Mutating an antibody Fv against a Methanosarcina homeodomain protein

The target was a homeodomain phBC6A51-type domain-containing protein from Methanosarcina, possibly a single domain of it: MENFKWTPLKYRAAFLLATELKKYYEIADMLGVTVQTLWNWRQNKEFSREVKRISDAETRAWLKSRARF

The starting Fv, with heavy and light chains each numbered sequentially: VH: EVQLVESGGGLVQPGGSLRLSCAASGFTFSSYYMNWVRQAPGKGLEWVSYIDSDGLSIYYADSVKGRFTISRDNAKNSLYLQMNSLRAEDTAVYYCARDYLRKGGYWTISPIDYWGQGTLVTVSS VL: DIVMTQSPLSLPVTPGEPASISCRSSQSLPEIEGKARLDWYLQKPGQSPQLLIYLVSTRFSGVPDRFSGSGSGTDFTLKISRVEAEDVGVYYCMQDEELPTFGQGTRLEIK

The predicted pose of the binder on its target:
């Protein structure tokens, strides 16, 4: 098992996966990587956790904007 | 009821061109990715191309890249496939098919859920 | 490209009996929330393909519960618990983790 290391490109990938509604081929093209590279990152638990964290945070921000507290 | 109706198929000689059309109804066409999938007589299914809902992201199978052009007109609820430099191996029934890109949890899913009836393209000398 | 290989290619079945169709991918399909991007289609004689199952095991709207899907990694299975005459046709698996590729098809026939 290779050691996972965060890079700026991987952070950008996690952000796009969490916030954009696009096919994986399209996201890979936006990042300048192959869909296989993106697939390898998506298998990693640290990476998947970050995608989930961003997606959940976006949902909370959307709900707060509608609640008008 | 979702309907997809292909047209424009026919007999053409190698090196020729054809333009296929697909008329969509029963759903909000501009919200869906659209695909062309083909099936040579007596053979299995082969994906050809897709186009995103806005017409900005387009992908092709290697076998057709540089010869086929997918396009859409959302105002007319229509999908197109321009086929140039046709070869015998392009002989097939061509289906248009939609897929709906959506979240399945925090990841995306996009099943191809409805297909048209197909239009036959025959490339023969 | 991910190659999808189906077996058997021809499957004669006695009505009322179960059927099982195998699909193998040339590389492991990653699981997303426990499910791979593996779909099943049926093409009945003289008709266009129709979606049966997506994400390995999720039945599409209107598909009878006698159809079920399972599998992971490189090995996936479609099962029909009791084959009916209307189930005759060619079954295809498809992956869309990369650009879509289909298996070569399994012809199900009533004998």
């Amino acid at each position: 098992m290779e050691n996972f290391k965060w890079t700026p490109l991987k952070y950008r990938a996690a952000f796009l996966l969490a916030t954009e509604l696009k096919k994986y081929y399209e996201i890979a093209d936006m990042l300048g990587v192959t869909v296989q590279t993106l697939w390898n990152w998506r298998q990693n638990k640290e990476f998947s956790r970050e995608v989930k964290r961003i997606s959940d945070a976006e949902t909370r921000a959307w709900l707060k904007s509608r609640a008008r507290f | 009821e979702v309907q997809l109706v292909e047209s424009g198929g026919g007999l053409v000689q190698p090196g020729g061109s054809l333009r296929l059309s697909c008329a969509a109804s029963g759903f909000t066409f501009s919200s869906y990715y659209m695909n062309w999938v083909r099936q040579a007589p007596g053979k299995g299914l082969e994906w050809v191309s897709y186009i995103d809902s806005d017409g900005l992201s387009i992908y092709y199978a290697d076998s057709v890249k540089g010869r086929f052009t997918i396009s859409r007109d959302n105002a007319k609820n229509s999908l197109y496939l321009q086929m140039n430099s046709l070869r015998a191996e392009d002989t097939a029934v061509y289906y248009c098919a939609r897929d709906y890109l959506r979240k399945g949890g925090y990841w995306t899913i996009s099943p191809i859920d409805y297909w048209g009836q197909g239009t036959l393209v025959t490339v023969s000398s | 490209d991910i190659v999808m290989t189906q077996s058997p290619l021809s499957l004669p079945v006695t009505p009322g009996e179960p059927a099982s169709i195998s699909c193998r991918s040339s590389q492991s399909l990653p699981e997303i929330e426990g499910k791979a991007r593996l779909d099943w289609y049926l093409q009945k004689p003289g008709q266009s393909p129709q979606l049966l199952i997506y994400l390995v095991s999720t039945r599409f709207s209107g598909v009878p519960d006698r159809f079920s899907g399972s599998g992971s990694g490189t090995d996936f299975t479609l099962k029909i618990s009791r084959v009916e005459a209307e189930d005759v046709g060619v079954y295809y698996c498809m992956q869309d983790e990369e650009l879509p590729t289909f298996g070569q098809g399994t012809r199900l026939e009533i004998k």

All structures here were computed, and every statement about binding is a prediction from a modeled interface, not a measurement.

With light Arg37Leu, the first step, predicted binding came out stronger than for the starting design. Both side chains lay against target Tyr24, and leucine probably suited that aromatic ring without bringing a positive charge near target Arg42. Light Asp96 also gained a salt bridge to target Lys23, and light Ile32 reached target Arg42, while heavy Ser57 drew back from target Glu26. This variant became the parent sequence, the best so far and the basis for further mutation.

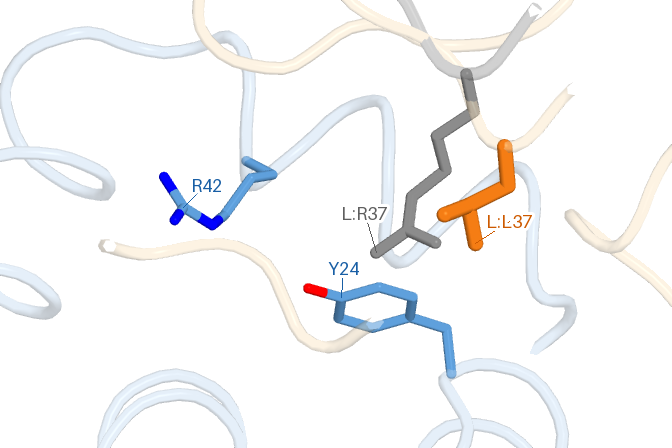
Light Arg37Leu near target Tyr24 and Arg42, with the old side chain gray, the new one orange and target residues blue. Each close-up shows one of several predicted models, with close polar atoms joined by dashes; some don't hold up in repeat predictions, and the text doesn't count them.

Heavy Thr108Ser, heavy Pro111Glu and light Pro30Ser together appeared beneficial to predicted binding. Heavy 108 kept its side-chain contact and backbone hydrogen bond with target Tyr24, light 30 stayed against target Trp39, and heavy 111 had no steady contact in either form. Heavy Trp107 gained contact with target Leu17. Replacing prolines may have let the loops settle, but no single mutation could be credited. All three were carried forward.

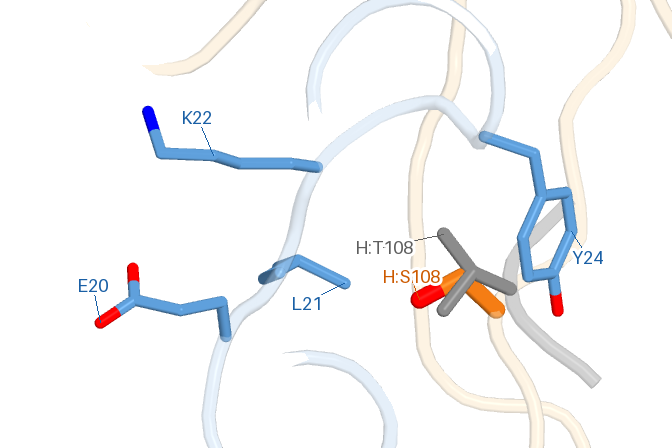
Heavy Thr108Ser with target Glu20, Leu21, Lys22 and Tyr24.

The next step was light Leu99Ala, and the modeled hold on the target grew looser. Alanine still met target Tyr25, as leucine had in this CDR-L3 position, but its methyl group presumably covered less of the ring. The parent sequence kept leucine.

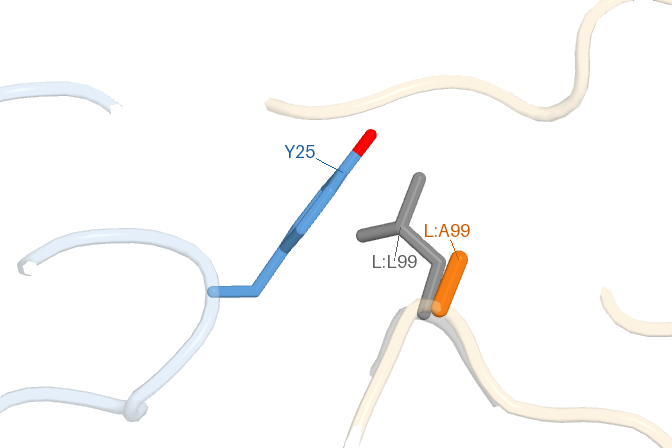
Light Leu99Ala beside target Tyr25.

Light Leu99Ser gave a looser predicted binder than the parent sequence. Serine only grazed target Tyr25, and heavy Ser108 lost its packing against target Tyr24. Like the alanine result, this suggested that the site needed nonpolar bulk, and leucine stayed.

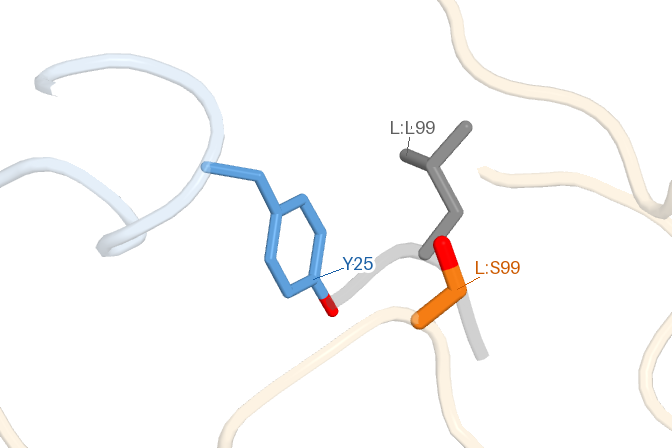
Light Leu99Ser beside target Tyr25.

The binder bearing heavy Tyr106Arg and light Ser30Ala was predicted to stick about as well as the parent sequence. In CDR-H3, the tyrosine had rested against target Lys52, Ser55 and Asp56 and hydrogen-bonded to the aspartate. Arginine formed a salt bridge with that aspartate but put a like charge beside the lysine, so gain and cost may have canceled. Light Ala30 still touched target Trp39. Neither mutation was kept.

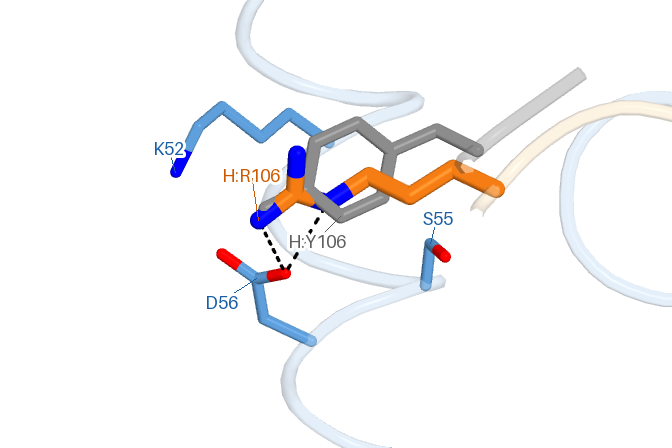
Heavy Tyr106Arg with target Lys52, Ser55 and Asp56.

For the binder carrying light Ser30Leu and light Leu99Met, computed association was disfavored relative to the parent sequence. The new side chains still met target Trp39 and Tyr25, respectively. Heavy Ser108 traded packing against target Tyr24 for a hydrogen bond to the backbone of target Lys22. These contacts did not reveal which mutation was responsible, and both were dropped.

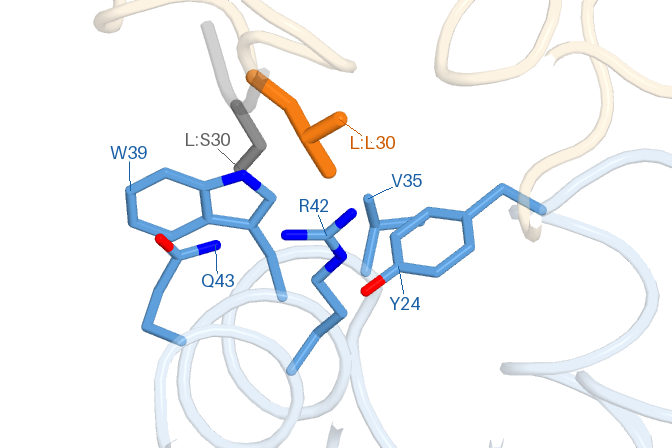
Light Ser30Leu with target Tyr24, Val35, Trp39, Arg42 and Gln43.

With heavy Trp107Leu, predicted binding came out about equal to that of the parent sequence. Tryptophan had nestled against target Leu17, Arg42 and Val51, whereas leucine only brushed target Tyr24 and Arg42. Heavy Ser108 also eased off target Tyr24. The contacts did not explain this tolerance, a reminder that a well-packed residue need not be essential. Tryptophan was retained.

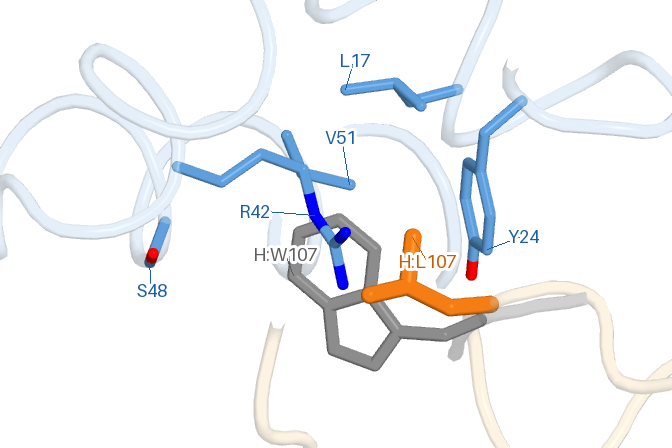
Heavy Trp107Leu among target Leu17, Tyr24, Arg42, Ser48 and Val51.

Heavy Ser110Asn appeared inconsequential for predicted binding. Serine had hydrogen-bonded to target Lys23, which asparagine hardly reached. Heavy Trp107 gained contact with target Ser48, while heavy Ser108 lost packing against target Tyr24. The serine's hydrogen bond thus seemed dispensable, though the parent sequence stayed unchanged.

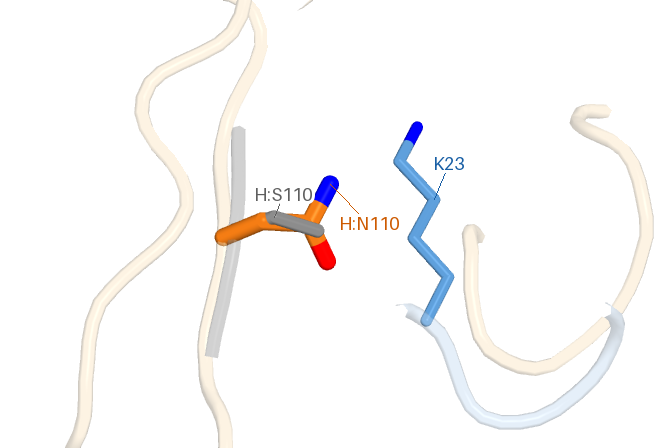
Heavy Ser110Asn beside target Lys23.

The next mutation was heavy Leu101Phe, and the modeled hold became far looser. Leucine had fitted against target Leu21 and Lys22, and phenylalanine extended to target Lys23 as well. Heavy Ser110 lost its bond to that lysine and heavy Ser108 its packing against target Tyr24, although light Ser30 gained a hydrogen bond to target Trp39. The larger ring may have crowded CDR-H3 against this target loop. It was discarded.

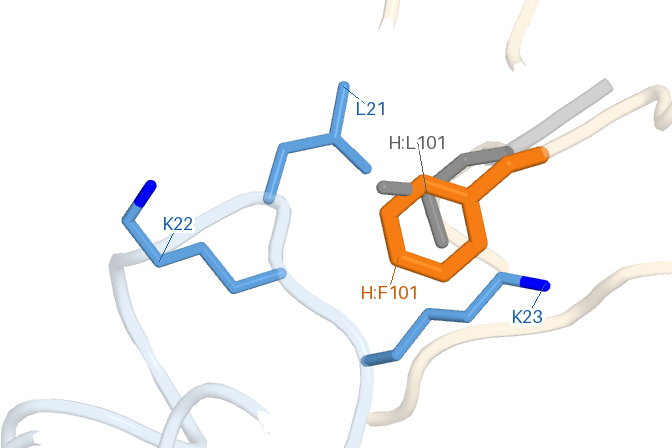
Heavy Leu101Phe with target Leu21, Lys22 and Lys23.

Heavy Tyr59Asn with heavy Lys103Ile gave a far looser predicted binder than the parent sequence. The tyrosine had spanned target Tyr25, Glu26 and Asp29, hydrogen-bonding to the last. The lysine had lain along target Leu21 and bonded to the backbone of target Leu17 and Glu20. Asparagine lacks the ring, and isoleucine lacks the amino group, so either loss could have mattered. The variant could not be placed reliably on the target and was set aside.

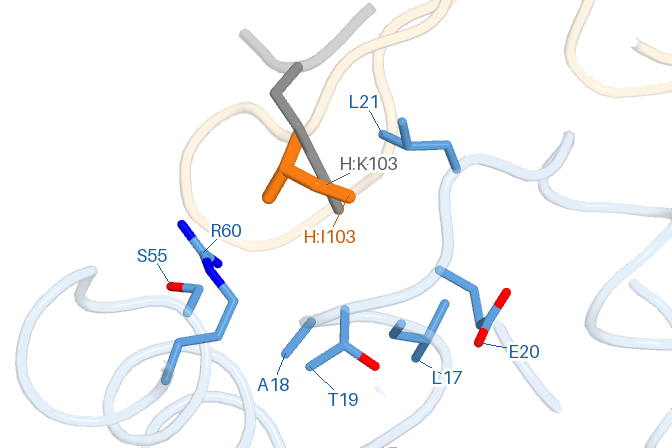
Heavy Lys103Ile with target residues including Leu17, Glu20 and Leu21.

The binder bearing heavy Tyr50Arg, Asp99Val and Leu101Val was predicted to stick far worse than the parent sequence. Heavy Tyr50 had contacted target Lys23 and Glu26, heavy Asp99 had formed a salt bridge with that lysine, and heavy Leu101 had met target Leu21 and Lys22. No trustworthy complex emerged, but removing a negative charge and adding a positive one around a lysine was a plausible cause. None of the three was kept.

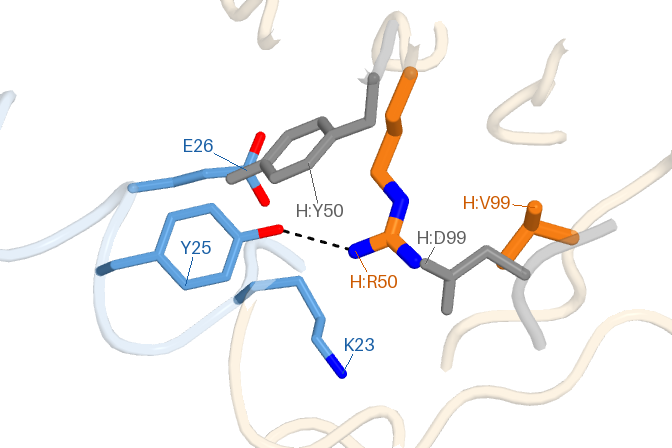
Heavy Tyr50Arg and Asp99Val with target Lys23, Tyr25 and Glu26.

For the binder carrying heavy Ser57Val, computed association was on par with the parent sequence. Valine replaced a hydrogen bond to target Glu26 with simple packing. Heavy Tyr50 gained a bond to that glutamate, perhaps compensating, and heavy Asp52 no longer sat close to it. Serine was retained.

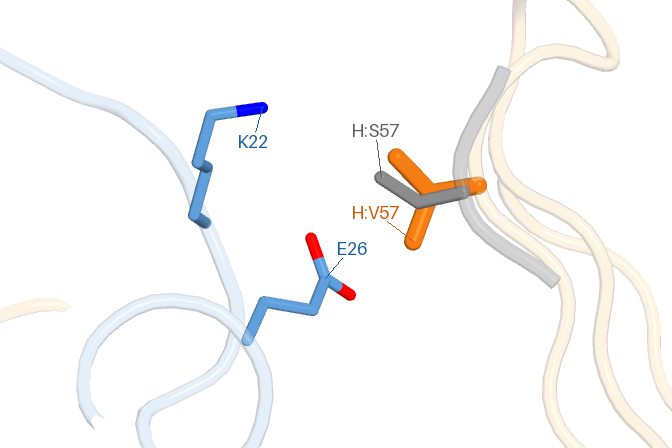
Heavy Ser57Val with target Lys22 and Glu26.

With heavy Arg102Tyr, heavy Ser110Gly and light Ser30Asn, predicted binding came out weaker than for the parent sequence. Heavy 102 only skimmed target Leu21 in either form, glycine gave up the bond to target Lys23, and asparagine added hydrogen bonds to target Gln36 and Trp39. Heavy Ser108 bonded to the backbone of target Lys22 but lost both packing and backbone bonding to target Tyr24, and heavy Trp107 left target Val51. A shift in CDR-H3 may have outweighed the new bonds, and the set was dropped.

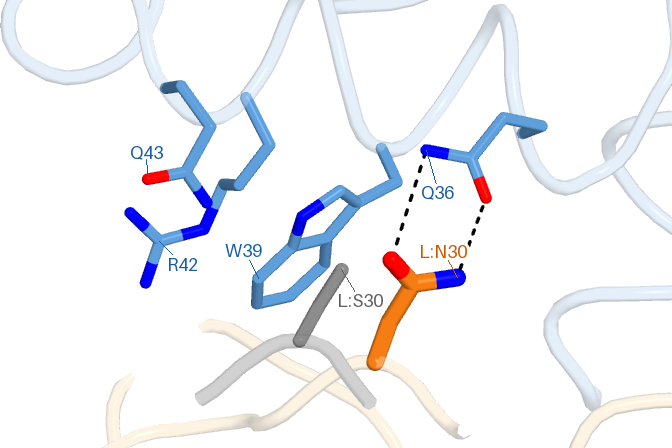
Light Ser30Asn with target Gln36, Trp39, Arg42 and Gln43.

Heavy Asp52Ser with light Leu29Met appeared beneficial to predicted binding. In CDR-H2, the aspartate had held a negative charge close to target Glu26, which neutral serine scarcely touched. Methionine brushed target Trp39 where leucine had made no steady contact, and heavy Trp107 reached target Ser48. Relief of repulsion was a likely explanation, though neither mutation was tested alone. Both entered the parent sequence.

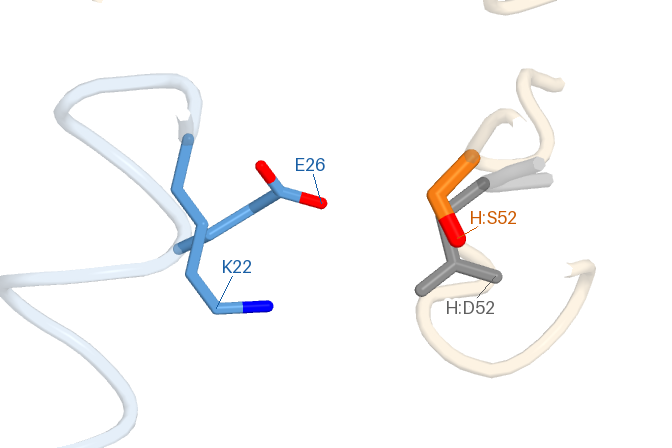
Heavy Asp52Ser with target Lys22 and Glu26.

The next mutation was light Ile32Asp, and the modeled hold tightened. Isoleucine had lain against target Tyr24 and Arg42, while aspartate only grazed target Arg42 and Gln43. Light Glu33, however, gained a salt bridge to target Lys52, and light Glu97 a hydrogen bond to target Trp39, while heavy Lys103 lost its bond to the backbone of target Glu20. The benefit seemed indirect, perhaps from CDR-L1 resettling with more negative charge near a basic patch. The mutation was carried forward.

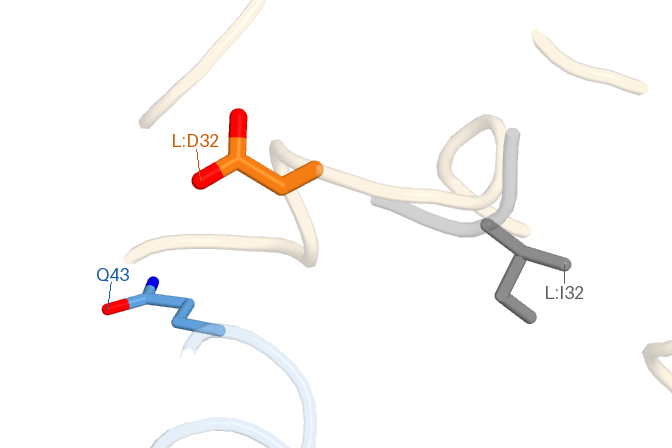
Light Ile32Asp near target Gln43, with the old binder laid onto the new pose.

Heavy Asp99Trp, heavy Lys103Tyr and light Asp96Trp gave a far looser predicted binder than the parent sequence. Both aspartates had formed salt bridges with target Lys23, and the lysine had touched target Leu21 and bonded to the backbone of target Leu17. Lost charge pairing or added aromatic bulk could have been responsible, but without a dependable modeled complex the effects could not be separated. All three were discarded.

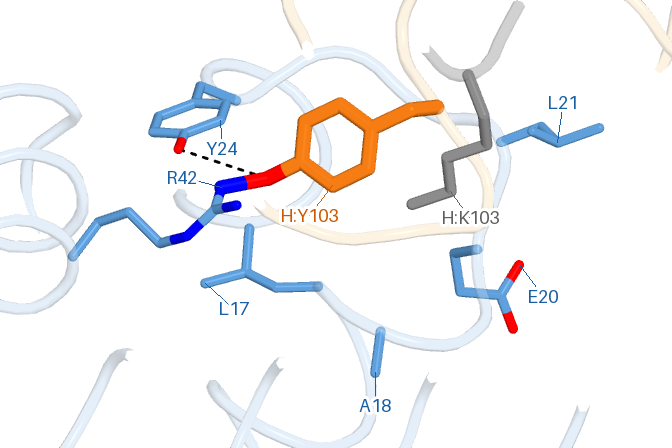
Heavy Lys103Tyr with target residues including Leu17, Glu20 and Leu21.

The best design overall was the one produced by the light Ile32Asp step: VH: EVQLVESGGGLVQPGGSLRLSCAASGFTFSSYYMNWVRQAPGKGLEWVSYISSDGLSIYYADSVKGRFTISRDNAKNSLYLQMNSLRAEDTAVYYCARDYLRKGGYWSISEIDYWGQGTLVTVSS VL: DIVMTQSPLSLPVTPGEPASISCRSSQSMSEDEGKALLDWYLQKPGQSPQLLIYLVSTRFSGVPDRFSGSGSGTDFTLKISRVEAEDVGVYYCMQDEELPTFGQGTRLEIK

It carried heavy Asp52Ser, Thr108Ser and Pro111Glu, and light Leu29Met, Pro30Ser, Ile32Asp and Arg37Leu. Its modeled interface was confident, and its predicted binding was far better than at the start.

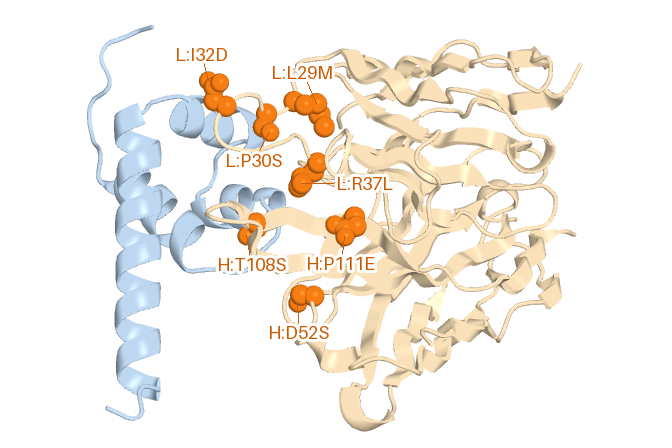
The final complex, with the target pale blue, the binder pale orange and side chains that differ from the start as orange spheres.

The predictions favored leucine at heavy 101 against target Leu21 and Lys22, at light 37 against target Tyr24, and at light 99 against target Tyr25. They also favored an acidic CDR-L1 facing target Arg42 and Lys52, and probably a neutral heavy 52 beside target Glu26. On the evidence of combined mutations only, they supported keeping heavy Asp99 and light Asp96 around target Lys23, heavy Tyr50 and Tyr59 along target Glu26, and heavy Lys103 at the backbone of target Leu17. Heavy 57, 107 and 110 tolerated the single substitutions tried. The changes to avoid, by these predictions, were shrinking light 99, placing phenylalanine at heavy 101, and stripping away the acidic partners of target Lys23.